User: An aspartate sits in a loop between helices of my target, a bacterial TenA family transcriptional regulator. What would a nanobody need to recognize this protein?

Target: MTLDRTSVRGESARPVQTFADQVEALAHSAFSSNALNNDFYAMWTSKQMTPRQIAVFARNYGEFNRAFPEVLAVMISSTRNVTAQAEYAKTLYSELGYGNPEKVHSVLFDAWLSELGHKFGRDVRLDWMSISNELDVLPETHALIDGEKHLYGLDNATAAGAQLALEWQAYTMLRKLYDGALIYKHLWDDEDAFHEACEYFYAHIGATEKEHKVESLSAARQFASDASALERMTHGFNTHLRLFEEFWNAVAREMAAVSSH

Starting nanobody: DVQLVESGGGLVQPGGSLRLSCAASGFTFSYYAMSWFRQAPGKEREFIGAIRSSGGNTYYADSEKGRFTISRDNSKNTLYLQMNSLRPEDTAVYYCAAAGGRVLRDVDSAEYWGQGTLVTVSS

Expert: The starting design has no reliable predicted placement on the target. All structures and outcomes here are computed, and none has been checked by experiment. Numbering runs sequentially along each chain, without an antibody scheme.

User: What does Y31->V + V103->R do to the binder?

Expert: Predicted affinity falls. CDR1 loses an aromatic ring and CDR3 gains a charge, but neither version docks convincingly, so contacts cannot explain the result.

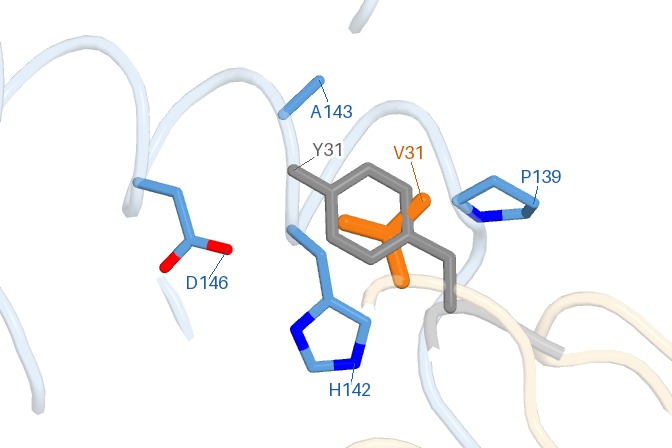
Y31->V near target P139, H142, A143 and D146, with the old side chain gray, the new one orange and target residues blue. These views use one predicted model apiece and draw its polar contacts as dashes; a bond that most other predictions lack is treated as absent in the text.

User: And Y59->W + G100->Y?

Expert: This candidate ranks lower than the start. The replacements add bulk to CDR2 and CDR3, and the binder's placement remains uncertain.

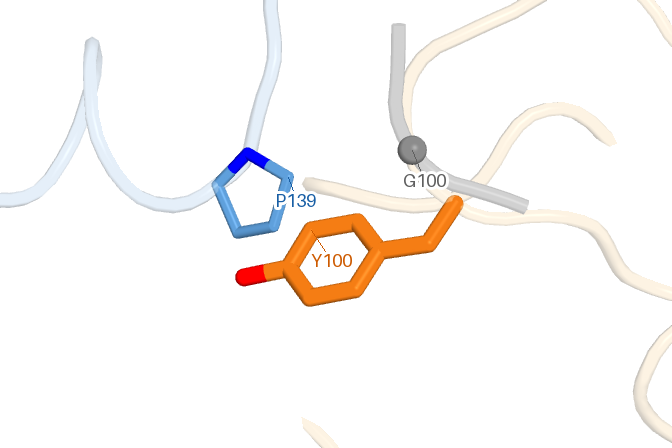
G100->Y with target P139.

User: What about G101->E + R102->T?

Expert: The predicted effect is negative. CDR3 becomes more acidic, but there is no dependable interface from which to read a cause.

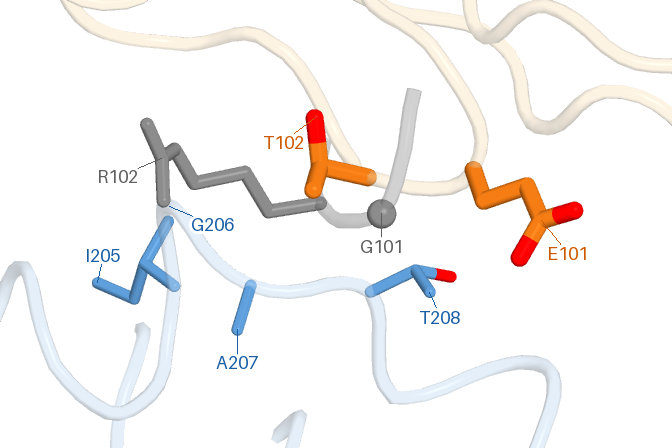
G101->E + R102->T with target I205, G206, A207 and T208, the old binder overlaid on the new pose.

User: How does Y59->N + V103->K fare?

Expert: It is predicted to be tolerated, ranking about level with the start. These polar side chains in CDR2 and CDR3 leave the docking unresolved, and the starting sequence stays.

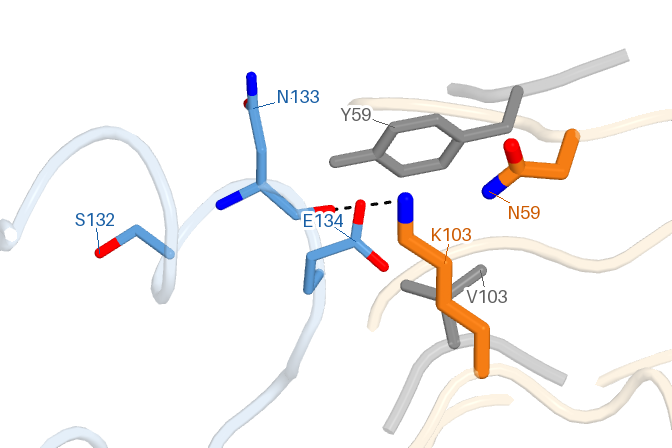
Y59->N + V103->K with target S132, N133 and E134.

User: What happens with A33->G?

Expert: Predicted affinity rises sharply, making this the best design so far. The binder now takes a defined position, with G33 in CDR1 just grazing the target's loop aspartate, D136. Only a methyl group is removed, so a reasonable inference is that it obstructs a close approach to that loop, though glycine's backbone freedom may also help. G33 carries forward.

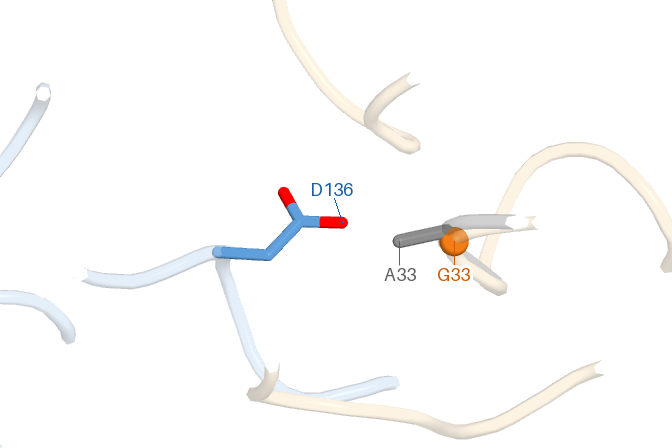
A33->G with target D136.

User: On that background, what does V107->I do?

Expert: It comes out far behind in the prediction. Binder V107 in CDR3 has no consistent contact with the target, yet with isoleucine the placement becomes unreliable. The contacts don't explain this; an effect on the shape of CDR3 is possible.

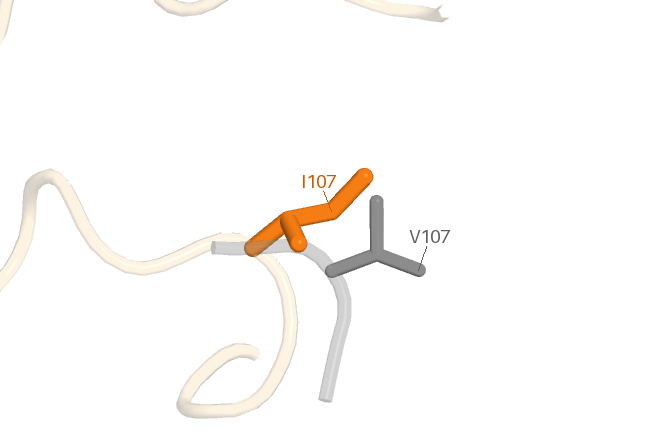
V107->I, with no target residue near enough to draw.

User: And S30->R + A99->M?

Expert: The pair ranks lower. In CDR1, S30 only brushes target H142, whereas R30 forms a salt bridge with target D146. CDR3 position 99 makes no lasting target contact as either residue. Elsewhere, binder S54 loses its hydrogen bonds to target R59 and D136, which may outweigh the new bridge. Neither replacement can be blamed alone.

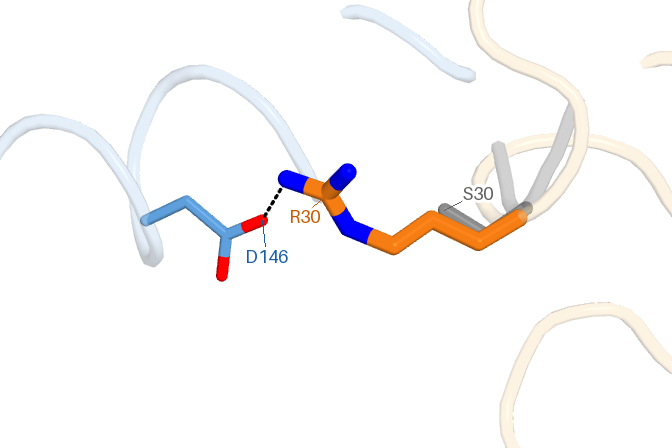
S30->R with target D146.

User: What about G100->I?

Expert: It is predicted to be severely damaging. G100 in CDR3 lies lightly against target L138 and P139, and with isoleucine the binder has no settled position. A branched side chain probably lacks room here or restricts a necessary bend in the backbone.

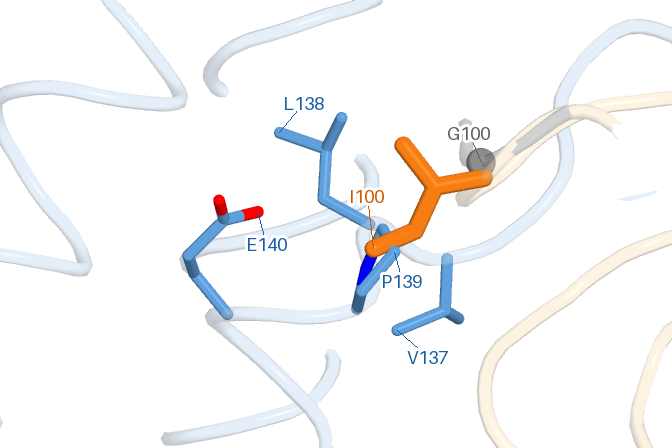
G100->I with target V137, L138, P139 and E140, the variant overlaid on the earlier pose.

User: How does S30->H + R102->H compare?

Expert: Predicted affinity falls. Binder H30 skims target H142 and D146, adding little to the serine's light contact. In CDR3, R102 rests against target E254 and forms a salt bridge with it, while H102 offers only a hydrogen bond. Shorter, mostly neutral histidine is plausibly a poorer partner for glutamate, although the two replacements are not separated.

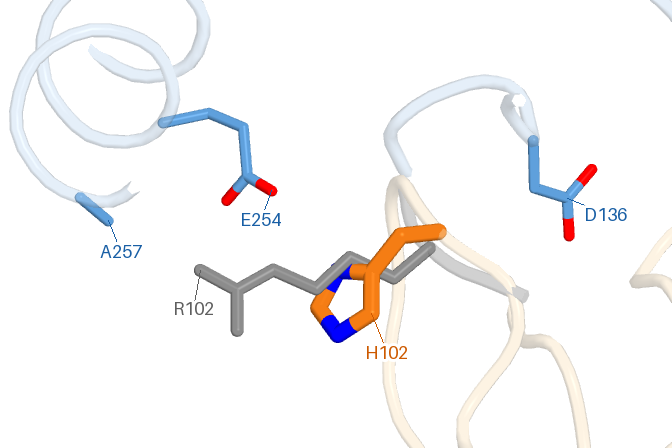
R102->H with target D136, E254 and A257.

User: What does S53->R do?

Expert: This candidate ranks far lower. S53 in CDR2 hydrogen bonds to target D136 through both backbone and side chain, and also sits against target H142 and hydrogen bonds to it. With arginine, no trustworthy docking remains. The small hydroxyl seems to fit a polar niche too tight for a long side chain.

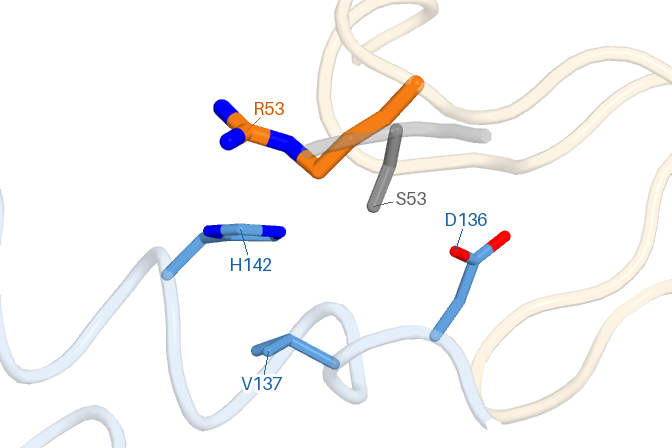
S53->R with target D136, V137 and H142.

User: And G101->I?

Expert: The predicted effect is strongly negative. G101 in CDR3 runs lightly along the target from L135 to P139, and isoleucine leaves the placement uncertain. This suggests that the binder's backbone must pass very near the target loop.

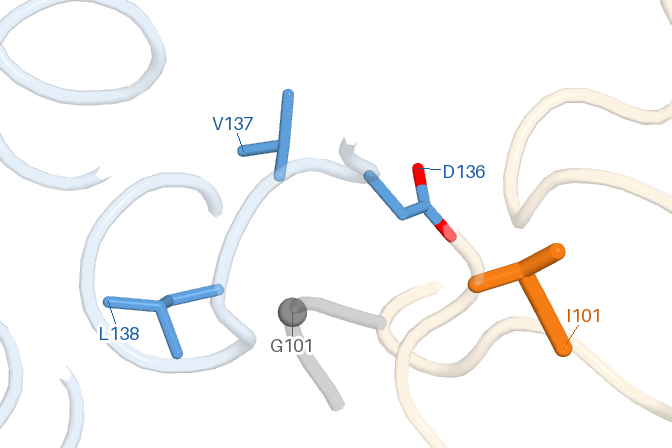
G101->I with target D136, V137 and L138, the variant overlaid on the earlier pose.

User: What happens with S30->R + S54->D?

Expert: The pair comes out ahead in the prediction and joins G33 in the best design so far. Binder R30 again trades a glancing contact with target H142 for a salt bridge to D146. In CDR2, S54's side chain hydrogen bonds to target R59 and D136. D54 instead forms a salt bridge with that arginine and leans on target V137, keeping a backbone hydrogen bond to D136 despite their like charges.

Binder G101 also gains a backbone hydrogen bond with target D136, while binder R52 stops resting on target N133. The matched charges plausibly outweigh the repulsion. Since R30 also appears in a candidate that ranks lower, it does not guarantee a gain.

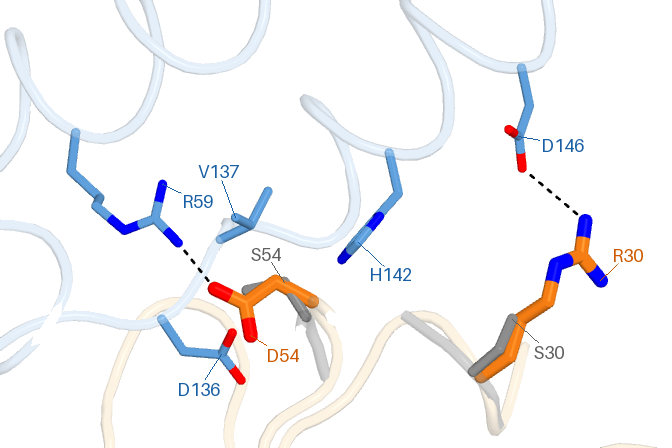
S30->R + S54->D with target R59, D136, V137, H142 and D146.

User: From there, what about G101->L + V103->F?

Expert: Predicted affinity falls steeply. In CDR3, V103 contacts target L135, and F103 extends this to target R52, E134 and V258. However, G101's backbone hydrogen bonds with target D136 and V137 give way to faint contact from leucine.

Other contacts shift too. Binder N57 gains a hydrogen bond to target N133, and binder D106 a salt bridge to target R52. Meanwhile, binder R52 loses its hydrogen bond to target L135, S53 its packing against target H142, and D54 its bridge to target R59. Together with the isoleucine result, this points to bulk at 101 as the likelier problem.

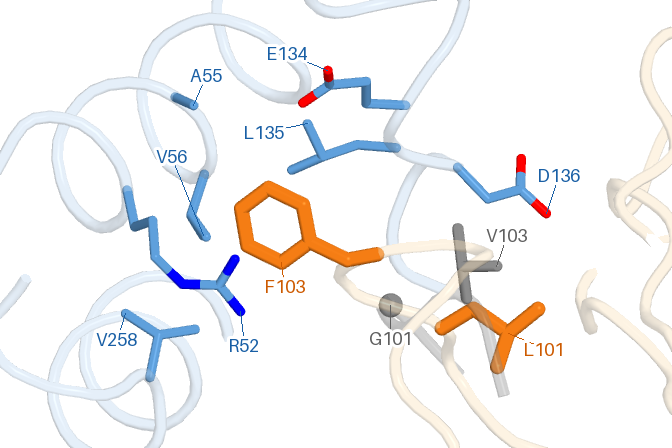
G101->L + V103->F with target R52, A55, V56, E134, L135, D136 and V258, the old binder overlaid on the new pose.

User: How does V103->Y + E111->R fare?

Expert: It is predicted to be advantageous, and both replacements enter the best design so far. Binder Y103 keeps valine's contact with target L135 and also lies against target R52. Further along CDR3, E111 has no stable partner on the target, whereas R111 rests on target P139 and forms salt bridges with E140 and E254, albeit near the target's positive R253.

Binder R102 gains packing against target E254, and G101 loses its backbone bond with target D136. A broader ring and a charge suited to the acidic patch could both help, but their shares are unknown.

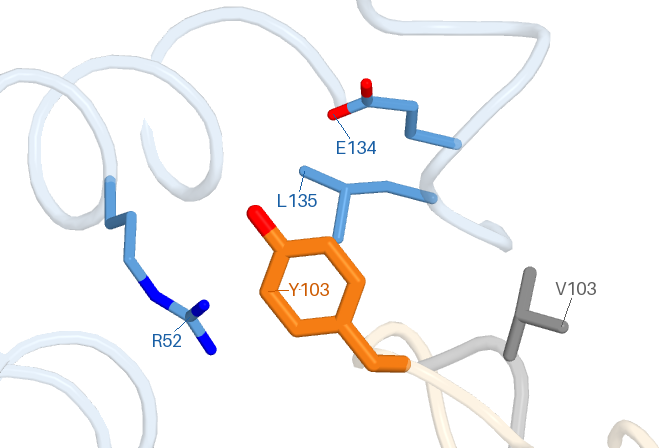
V103->Y with target R52, E134 and L135, the old binder overlaid on the new pose.

User: What does Y31->T do?

Expert: It ranks far lower. Y31 in CDR1 spreads across target P139, H142, A143 and D146, and hydrogen bonds to that aspartate. Threonine reaches only P139 and H142. The tyrosine apparently matters because its ring covers the helix face while its hydroxyl reaches the acid.

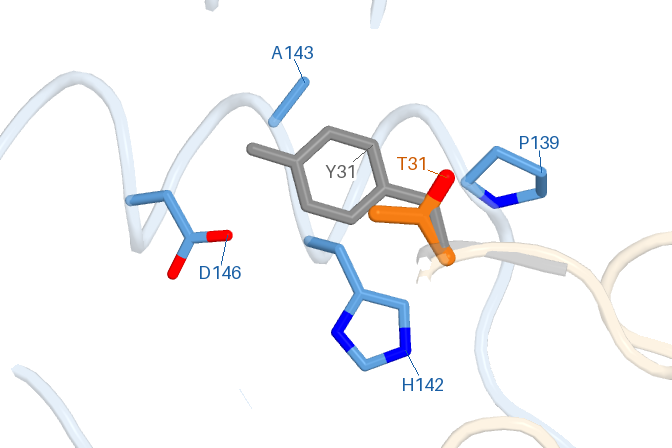
Y31->T with target P139, H142, A143 and D146.

User: And Y32->N + R52->S?

Expert: This candidate comes out behind in the prediction. Y32 in CDR1 sits against target P139, while N32 merely grazes it and D136. The binder's R52 in CDR2, though close to positive target R59, hydrogen bonds to the target backbone at S132, N133 and L135. Serine keeps only the packing against target D136.

New hydrogen bonds link binder N57, R102 and Y103 to the target backbone at S132, D136 and R52, respectively. Binder R111 escapes target R253 but loses its bridge to E254. The gains seem insufficient to replace two large side chains, though neither replacement is tested alone.

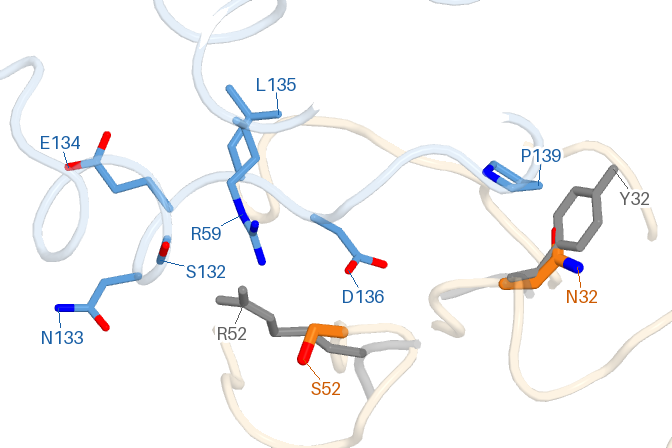
Y32->N + R52->S with target R59, S132, N133, E134, L135, D136 and P139.

User: What about N57->K + Y103->D?

Expert: Predicted affinity is about unchanged, so the best design so far stands. In CDR2, N57 has no persistent target contact, while K57 hydrogen bonds to the backbone of target N133. Binder D103 gives up tyrosine's packing against target R52 and L135. Binder R52 gains a salt bridge to target D136, and R111 loses one to target E254. Gains and losses may cancel, or the ring at 103 may contribute little.

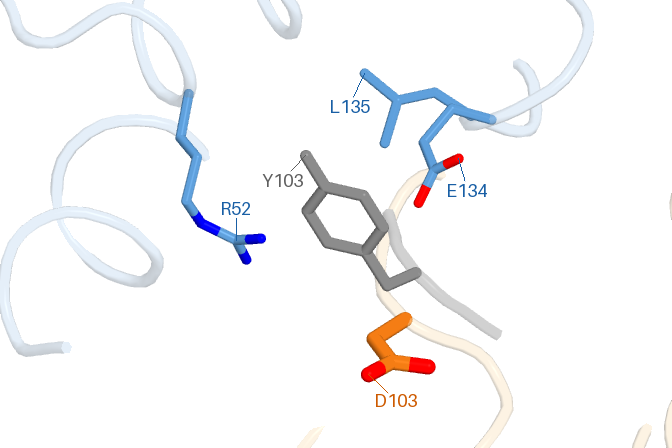
Y103->D with target R52, E134 and L135.

User: Which design is best overall, and what does this target want?

Expert: The best carries S30->R + A33->G + S54->D + V103->Y + E111->R. It ranks far higher than the start and has a confidently predicted interface.

Final nanobody: DVQLVESGGGLVQPGGSLRLSCAASGFTFRYYGMSWFRQAPGKEREFIGAIRSDGGNTYYADSEKGRFTISRDNSKNTLYLQMNSLRPEDTAVYYCAAAGGRYLRDVDSARYWGQGTLVTVSS

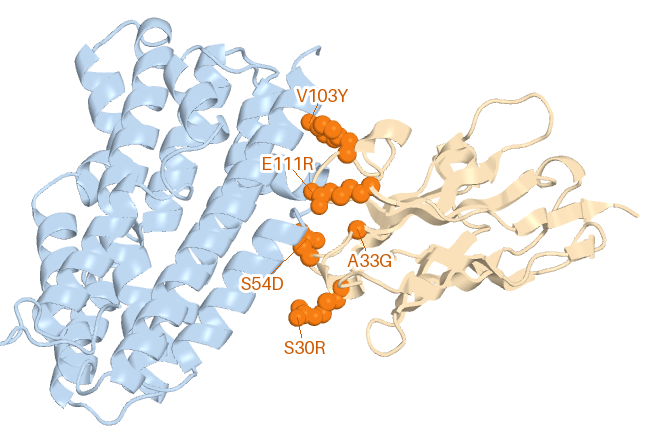
The final complex, with the target pale blue, the binder pale orange and side chains that differ from the start as orange spheres.

The predictions favor a close fit around the target's D136 loop, using small binder residues: glycine at 33, 100 and 101, and a hydrogen bonding serine at 53. Larger side chains surround that core. Binder Y31 covers the target helix from P139 to D146, Y32 rests on target P139, and binder R52 reaches the target backbone at S132, N133 and L135.

At the edges, they favor complementary charges: binder R30 with target D146, D54 with target R59, R102 with target E254, and R111 with target E140 and E254. That evidence comes from paired replacements, so each bridge's worth is uncertain. Binder position 103 accepts a tyrosine against target R52 and L135 but appears less demanding.

The predictions argue against bulk at binder positions 53, 100 and 101, against shrinking Y31, and against isoleucine at 107, even though the valine there has no regular target contact. Extra contacts at the edge seem to be a poor trade when they cost the close fit to the central loop.